# Mutating a minibinder against an IS200-like transposase domain protein

The target, a transposase IS200-like domain-containing protein from Pseudomonadota: MKPNLPSRQSLRLKDYDYSLPGLYFITICSDRRIPLFGQIADDQMSLNGAGEMIAKRWMELPLRYPKIELHEFIVMPNHLHGILQINPMVKIVGASLVGALGISTENSEPPVSTSAPVVTIGQIVGAFKSLTTNDYVQGVRDNGWPKFNKKIWQRNFYEHVIRNEKSYLSIAEYIQTNPQRWLDDIYCVL

The starting binder, 66 residues long: MESRRSPYRLIARFQFRLGGGNAFDKLFSPEGRREFEAFLAEFPEEQRRRMEKAYRELYEAYARYR

Computed backbone of the complex, before any changes:
Amino acid sequence: MKPNLPSRQSLRLKDYDYSLPGLYFITICSDRRIPLFGQIADDQMSLNGAGEMIAKRWMELPLRYPKIELHEFIVMPNHLHGILQINPMVKIVGASLVGALGISTENSEPPVSTSAPVVTIGQIVGAFKSLTTNDYVQGVRDNGWPKFNKKIWQRNFYEHVIRNEKSYLSIAEYIQTNPQRWLDDIYCVL
Amino acid sequence: MESRRSPYRLIARFQFRLGGGNAFDKLFSPEGRREFEAFLAEFPEEQRRRMEKAYRELYEAYARYR
Repeated sequence: MKPNLPSRQSLRLKDYDYSLPGLYFITICSDRRIPLFGQIADDQMSLNGAGEMIAKRWMELPLRYPKIELHEFIVMPNHLHGILQINPMVKIVGASLVGALGISTENSEPPVSTSAPVVTIGQIVGAFKSLTTNDYVQGVRDNGWPKFNKKIWQRNFYEHVIRNEKSYLSIAEYIQTNPQRWLDDIYCVL
Repeated sequence: MESRRSPYRLIARFQFRLGGGNAFDKLFSPEGRREFEAFLAEFPEEQRRRMEKAYRELYEAYARYR
């Protein structure tokens, strides 16, 4: 019995606590599964200009949302898969200082909440869809990209909370091998 | 056909190998840059140029948000 060890060994998360509610598998699919982003040739994904724009905007998400860390992702002809890590805490020096100095306020009020404004997966995906739709419209104007009818993305998206290492490794491997599986993929439109 | 791999996906995979924390800070550190240059050597010249352009574009975005 032999798992796909080369990919799994390179994909393992070091010291991640999977009991944290912070790892999400996301799938965002084009409207009517139209292959707007390129094609599969010889079992490899060949992105067109729109597909490159999608990949760029995905890579940029942590700049807009600093609590996000990107893991594996792929842009397929008609969808994107990605793993997002959302860190549950803001980077707060005060919390570290209290612990480091042993300063105690235990008999007064609890410390002021250090939670950042809540950012949900839905908000992140919504922003991503909006930014990429705007860029696509610009691409139609400037680069002759194919026009679309009403929208480029389906209204909903798939999300799955990753709760253990086995699931993480399986999902990461699925993302890495998605181009080789395209003809049998549930998203493939023939 | 030459691999038309997305330079952003390749950089994301490289960035993941740099390890935890804010991967952009590591990616754009002097050490991260040296390791990225070594990673580029694994690719044909045309792909290296595309990856270098993407690295630069990401850096420009990173600098604006900092």

The site combines a target helix carrying Met59 and Leu63 with neighbouring strand residues from Glu69 to Ile74. The binder's first helix lies across both, while its second and fourth helices meet the target helix.

All structures and binding effects here are computed, not measured. Every mutation is in the binder, and each trial is compared with the working design, the best so far.

## The loop after the first helix

Problem: In which direction does Asn22Val push predicted binding?

Solution: Sharply downward. Binder Asn22 only grazes target Glu69, yet the variant has no reliable pose. That faint contact explains little; branched valine may restrict the loop's shape.

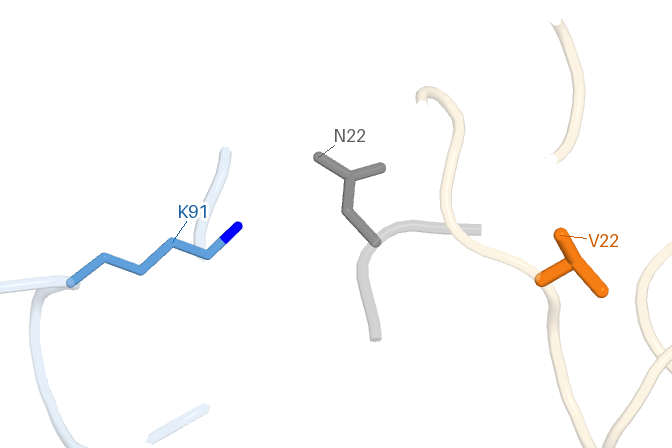
Asn22Val near target Lys91, with the old side chain gray, the new one orange and target residues blue. Each close-up shows one of several predicted models, with close polar atoms joined by dashes; some don't hold up in repeat predictions, and the text doesn't count them.

Problem: Is Gly21Tyr bad news for predicted binding?

Solution: No, it is neutral news. The loop glycine brushes target Glu69, whereas tyrosine rests against Leu70 and His71. Binder Glu57 also reaches target Lys56. The added contact brings no clear gain, so the starting design stays.

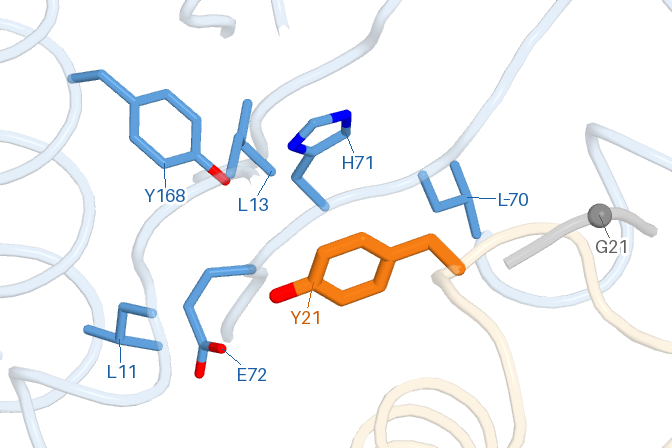
Gly21Tyr with target Leu70, His71 and Glu72.

## The first helix and its neighbours

Problem: Should Arg13Met + Tyr65Phe be a priority when choosing binders to make?

Solution: Not particularly; predicted binding is about unchanged. In the first helix, methionine gives up Arg13's salt bridge to target Glu72. In the fourth, phenylalanine leans on target Leu63 just as tyrosine does. The salt bridge seems dispensable here, unless the two effects cancel. Neither mutation is kept.

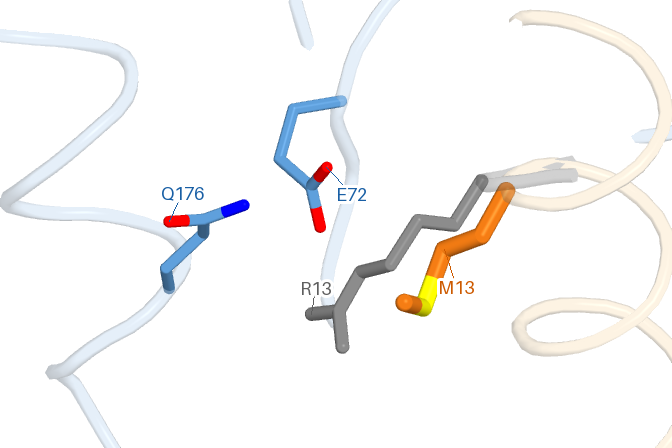
Arg13Met with target Glu72 and Gln176.

Problem: May I ask whether Tyr8Val + Phe16Leu is bad news for the binder?

Solution: Yes, predicted binding falls, and no dependable pose emerges. Binder Tyr8 covers target Ala55, Lys56 and Met59, while Phe16 meets Leu11, Leu13 and His71. Shrinking both rings plausibly loosens the first helix's fit, though the blame cannot be divided.

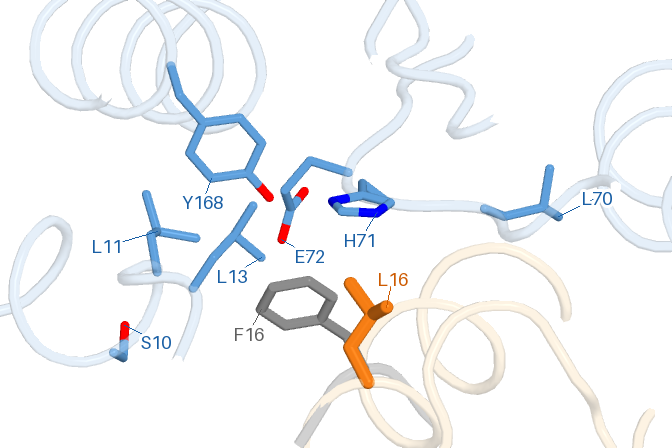
Phe16Leu with target Leu11, Leu13 and His71.

Problem: Assume Arg9Ile + Gly21Arg is introduced. Is binding predicted to drop?

Solution: No, it is predicted to rise, and this becomes the working design. Binder Arg9 forms a salt bridge with target Glu72, hydrogen-bonds to Phe73's backbone and lies against Phe73 and Ile74. Isoleucine retains only the nonpolar contact with Phe73, while the new Arg21 pairs with target Glu69. The binder shifts, and its Phe16 leaves target Leu11. Either mutation, or both, could drive the gain.

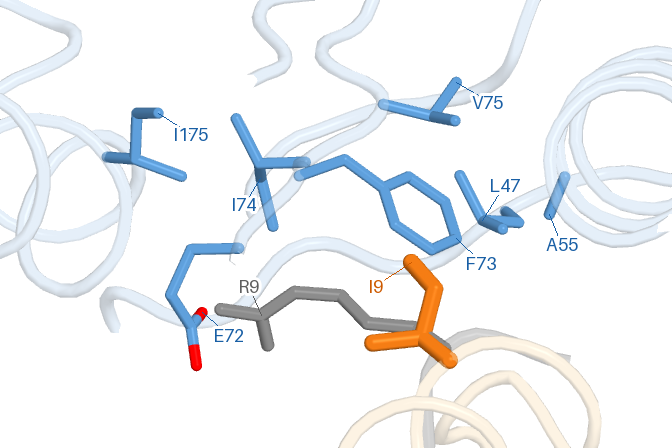
Arg9Ile with target Glu72, Phe73 and Ile74.

Problem: What does Ala12Asn do to predicted binding?

Solution: It enhances binding in the model and is kept. Like alanine, this first-helix asparagine sits against target Met59 and Phe73, but as the pose shifts it adds a hydrogen bond to the backbone of target His71. Satisfying a strand's backbone while preserving the packing is the likely benefit.

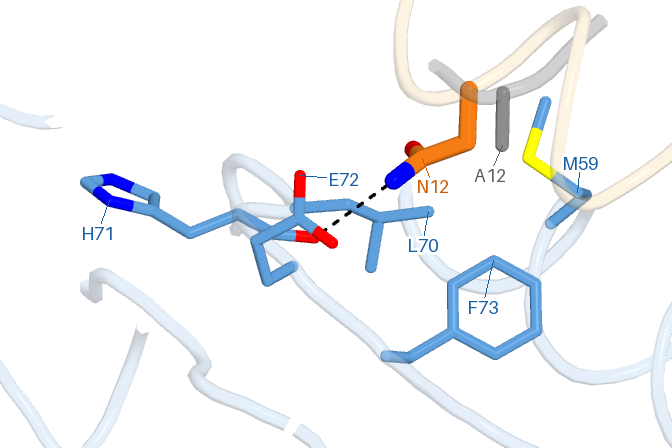
Ala12Asn with target Met59, His71 and Phe73.

Problem: Which way does Glu2Gln + Tyr8Asn move predicted binding?

Solution: Far downward, leaving no trustworthy pose. Binder Glu2, near the chain's start, has no lasting target contact, whereas Tyr8 spans target Ala55, Lys56 and Met59. Small, polar asparagine probably cannot cover that surface. Both trials replacing Tyr8 point to its ring, though neither isolates it.

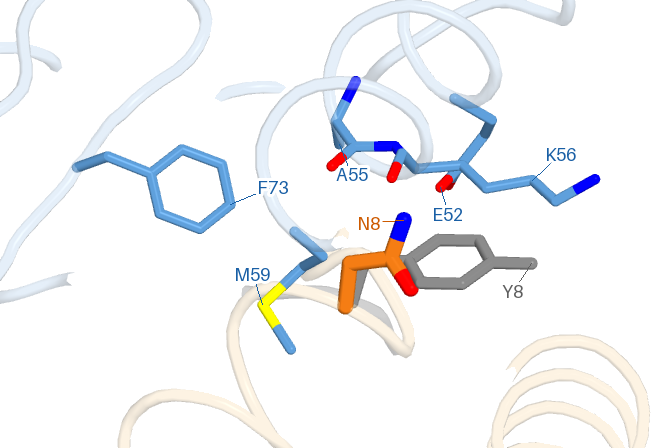
Tyr8Asn with target Ala55, Lys56 and Met59.

## Around the target's strands

Problem: Frankly, is Arg21Lys bad news?

Solution: No, the prediction is neutral. In the working design, Arg21 simply rests against target Glu69; lysine instead makes a backbone hydrogen bond with it. The pose shifts, and binder Arg13 gains packing against target Glu72. Either long, positive side chain seems to suit this acidic neighbour, and arginine stays.

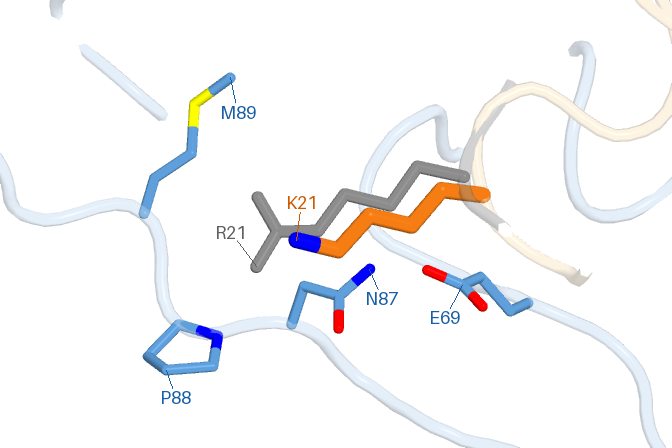
Arg21Lys with target Glu69, Asn87 and Pro88.

Problem: Does Gln15Met + Phe16Ile deserve priority?

Solution: Yes; predicted binding rises, and both first-helix mutations carry forward. Binder position 15 trades a faint touch on target Leu70 for one on Met59. Position 16 moves from target Leu13 and His71 to His71 and Glu72. Isoleucine may fit the strand more snugly, though methionine could contribute. A ring at 16 evidently is not required.

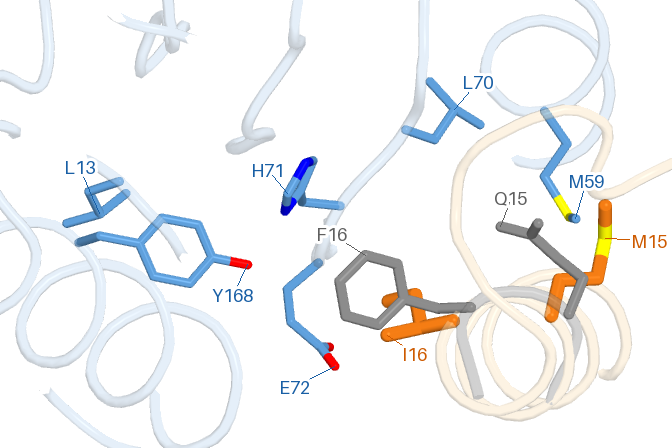
Gln15Met + Phe16Ile with target Met59, His71 and Glu72.

## The binder's loops and second helix

Problem: If you don't mind my asking, is Pro44Ser bad news?

Solution: It is neither good nor bad for predicted binding. Neither proline nor serine holds a target contact from this binder loop, which fits the level result. Proline stays.

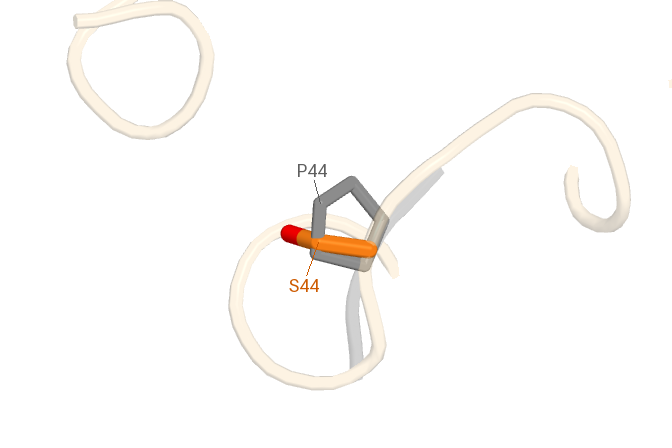
Pro44Ser, with no target residue close enough to draw.

Problem: Suppose Arg5Met + Gly20Ile + Asn22Gly + Phe24His is introduced. Is binding predicted to drop?

Solution: No, it is predicted to rise, giving a new working design. In the second helix, His24 preserves phenylalanine's packing on target Pro62 and Leu63 and adds a hydrogen bond to Met59's backbone. In the loops, binder Met5 and Ile20 lose faint contacts with target Gln44 and Glu69, respectively. Gly22 now skims target Pro62, Ile68 and Leu70, and binder Arg21 regains its salt bridge to Glu69. Histidine's polar ring and a more pliable loop are both plausible causes; none of the mutations is tested alone.

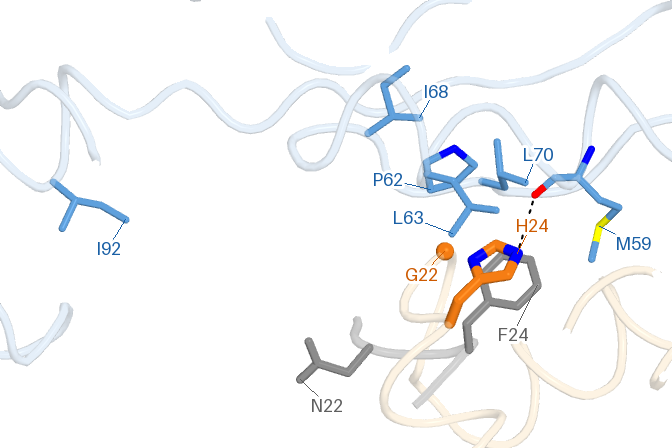
Asn22Gly + Phe24His with target Met59, Pro62, Leu63 and Leu70.

## The fourth helix and other contacts

Problem: What is the predicted effect of Arg21Ala + Tyr62Val?

Solution: It impairs modelled binding. Binder Arg21 lies along target Glu69, Leu70 and His71, with a salt bridge to Glu69 and a hydrogen bond to His71; alanine just grazes Glu69 and Leu70. In the fourth helix, valine maintains tyrosine's contact with target Leu63. Binder Ile11 also loses target Met59. Removing arginine is the likelier cause, although the smaller residue at 62 may share it.

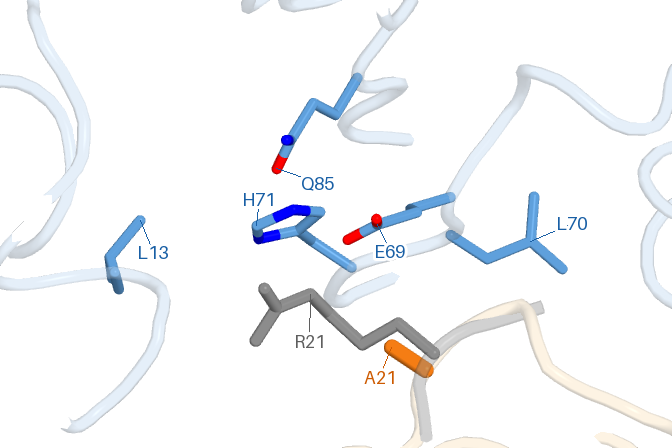
Arg21Ala with target Glu69, Leu70 and His71.

Problem: In which direction does Arg4Lys + Arg50Leu push predicted binding?

Solution: Nowhere much, so neither is kept. In the binder's opening loop, Arg4 brushes target Gln44 and Met45, and lysine only Met45. In the fourth helix, leucine abandons Arg50's salt bridge to target Glu52. That pairing may be worth little because water competes for the charges.

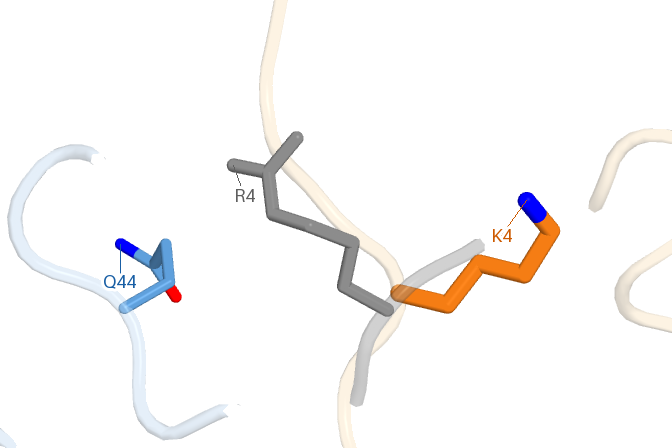
Arg4Lys with target Gln44.

Problem: Honestly, is Arg13Tyr + Leu58Glu bad news?

Solution: Yes, predicted binding suffers badly, and no credible pose remains. Binder Arg13 pairs with target Glu72, and Leu58, in the fourth helix, presses on target Met59. Since losing that salt bridge is tolerated in the Arg13Met trial, suspicion falls on placing charged glutamate against nonpolar Met59. Tyrosine's bulk could also interfere.

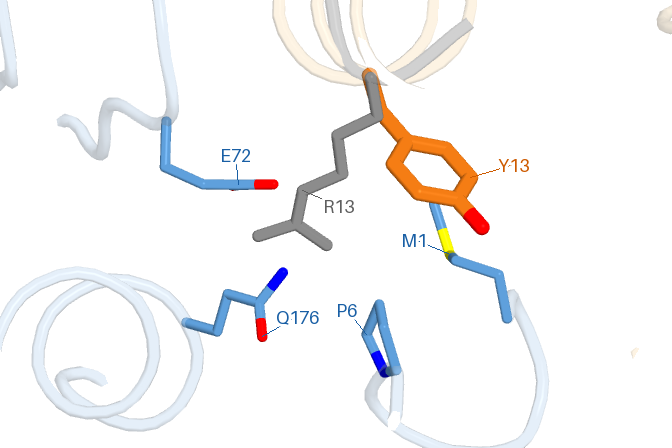
Arg13Tyr with target Glu72 and Gln176.

Problem: Should I prioritize Tyr65Glu?

Solution: There is no particular reason to; predicted binding stays about level. Binder Tyr65, at the end of the fourth helix, lies against target Leu63 and Arg64, while glutamate scarcely reaches Leu63. This contact appears peripheral, and tyrosine stays.

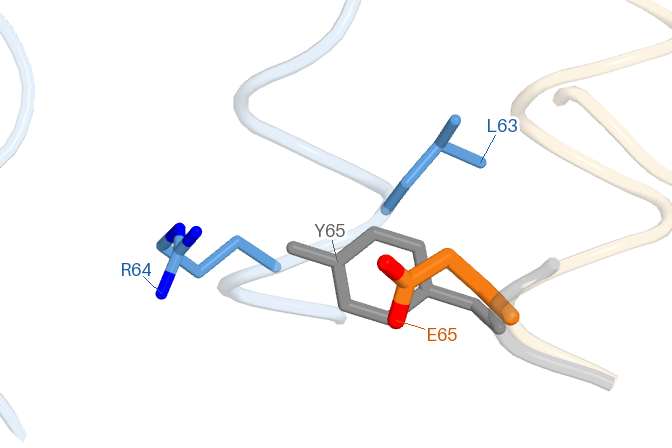
Tyr65Glu with target Leu63 and Arg64.

## The whole interface

The best design carries Arg5Met + Arg9Ile + Ala12Asn + Gln15Met + Phe16Ile + Gly20Ile + Gly21Arg + Asn22Gly + Phe24His. It is predicted to bind far better than the start, with a confidently modelled interface.

Its sequence: MESRMSPYILINRFMIRLGIRGAHDKLFSPEGRREFEAFLAEFPEEQRRRMEKAYRELYEAYARYR

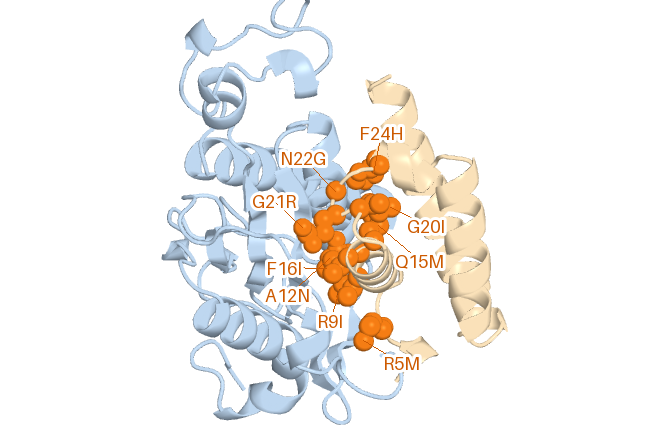
The final complex, with the target pale blue, the binder pale orange and side chains differing from the start as orange spheres.

The predictions favor nonpolar cover for target Met59 and Phe73, supplied by binder Tyr8, Ile9, Ile11 and Leu58, with Ile16 against target His71 and Glu72. They also favor polar groups that reach the target's backbone while still packing: binder Asn12 to His71, the only gain traced to a single mutation, and His24 to Met59. Binder position 21 suits a long, positive side chain facing target Glu69. Binder positions 44 and 65 tolerate change, and the salt bridges from Arg13 and Arg50 appear optional.

The predictions argue against valine at binder position 22. Less certainly, because these come paired with other mutations, they disfavor shrinking Tyr8, trimming Arg21 to alanine, and placing a charge at position 58 against target Met59.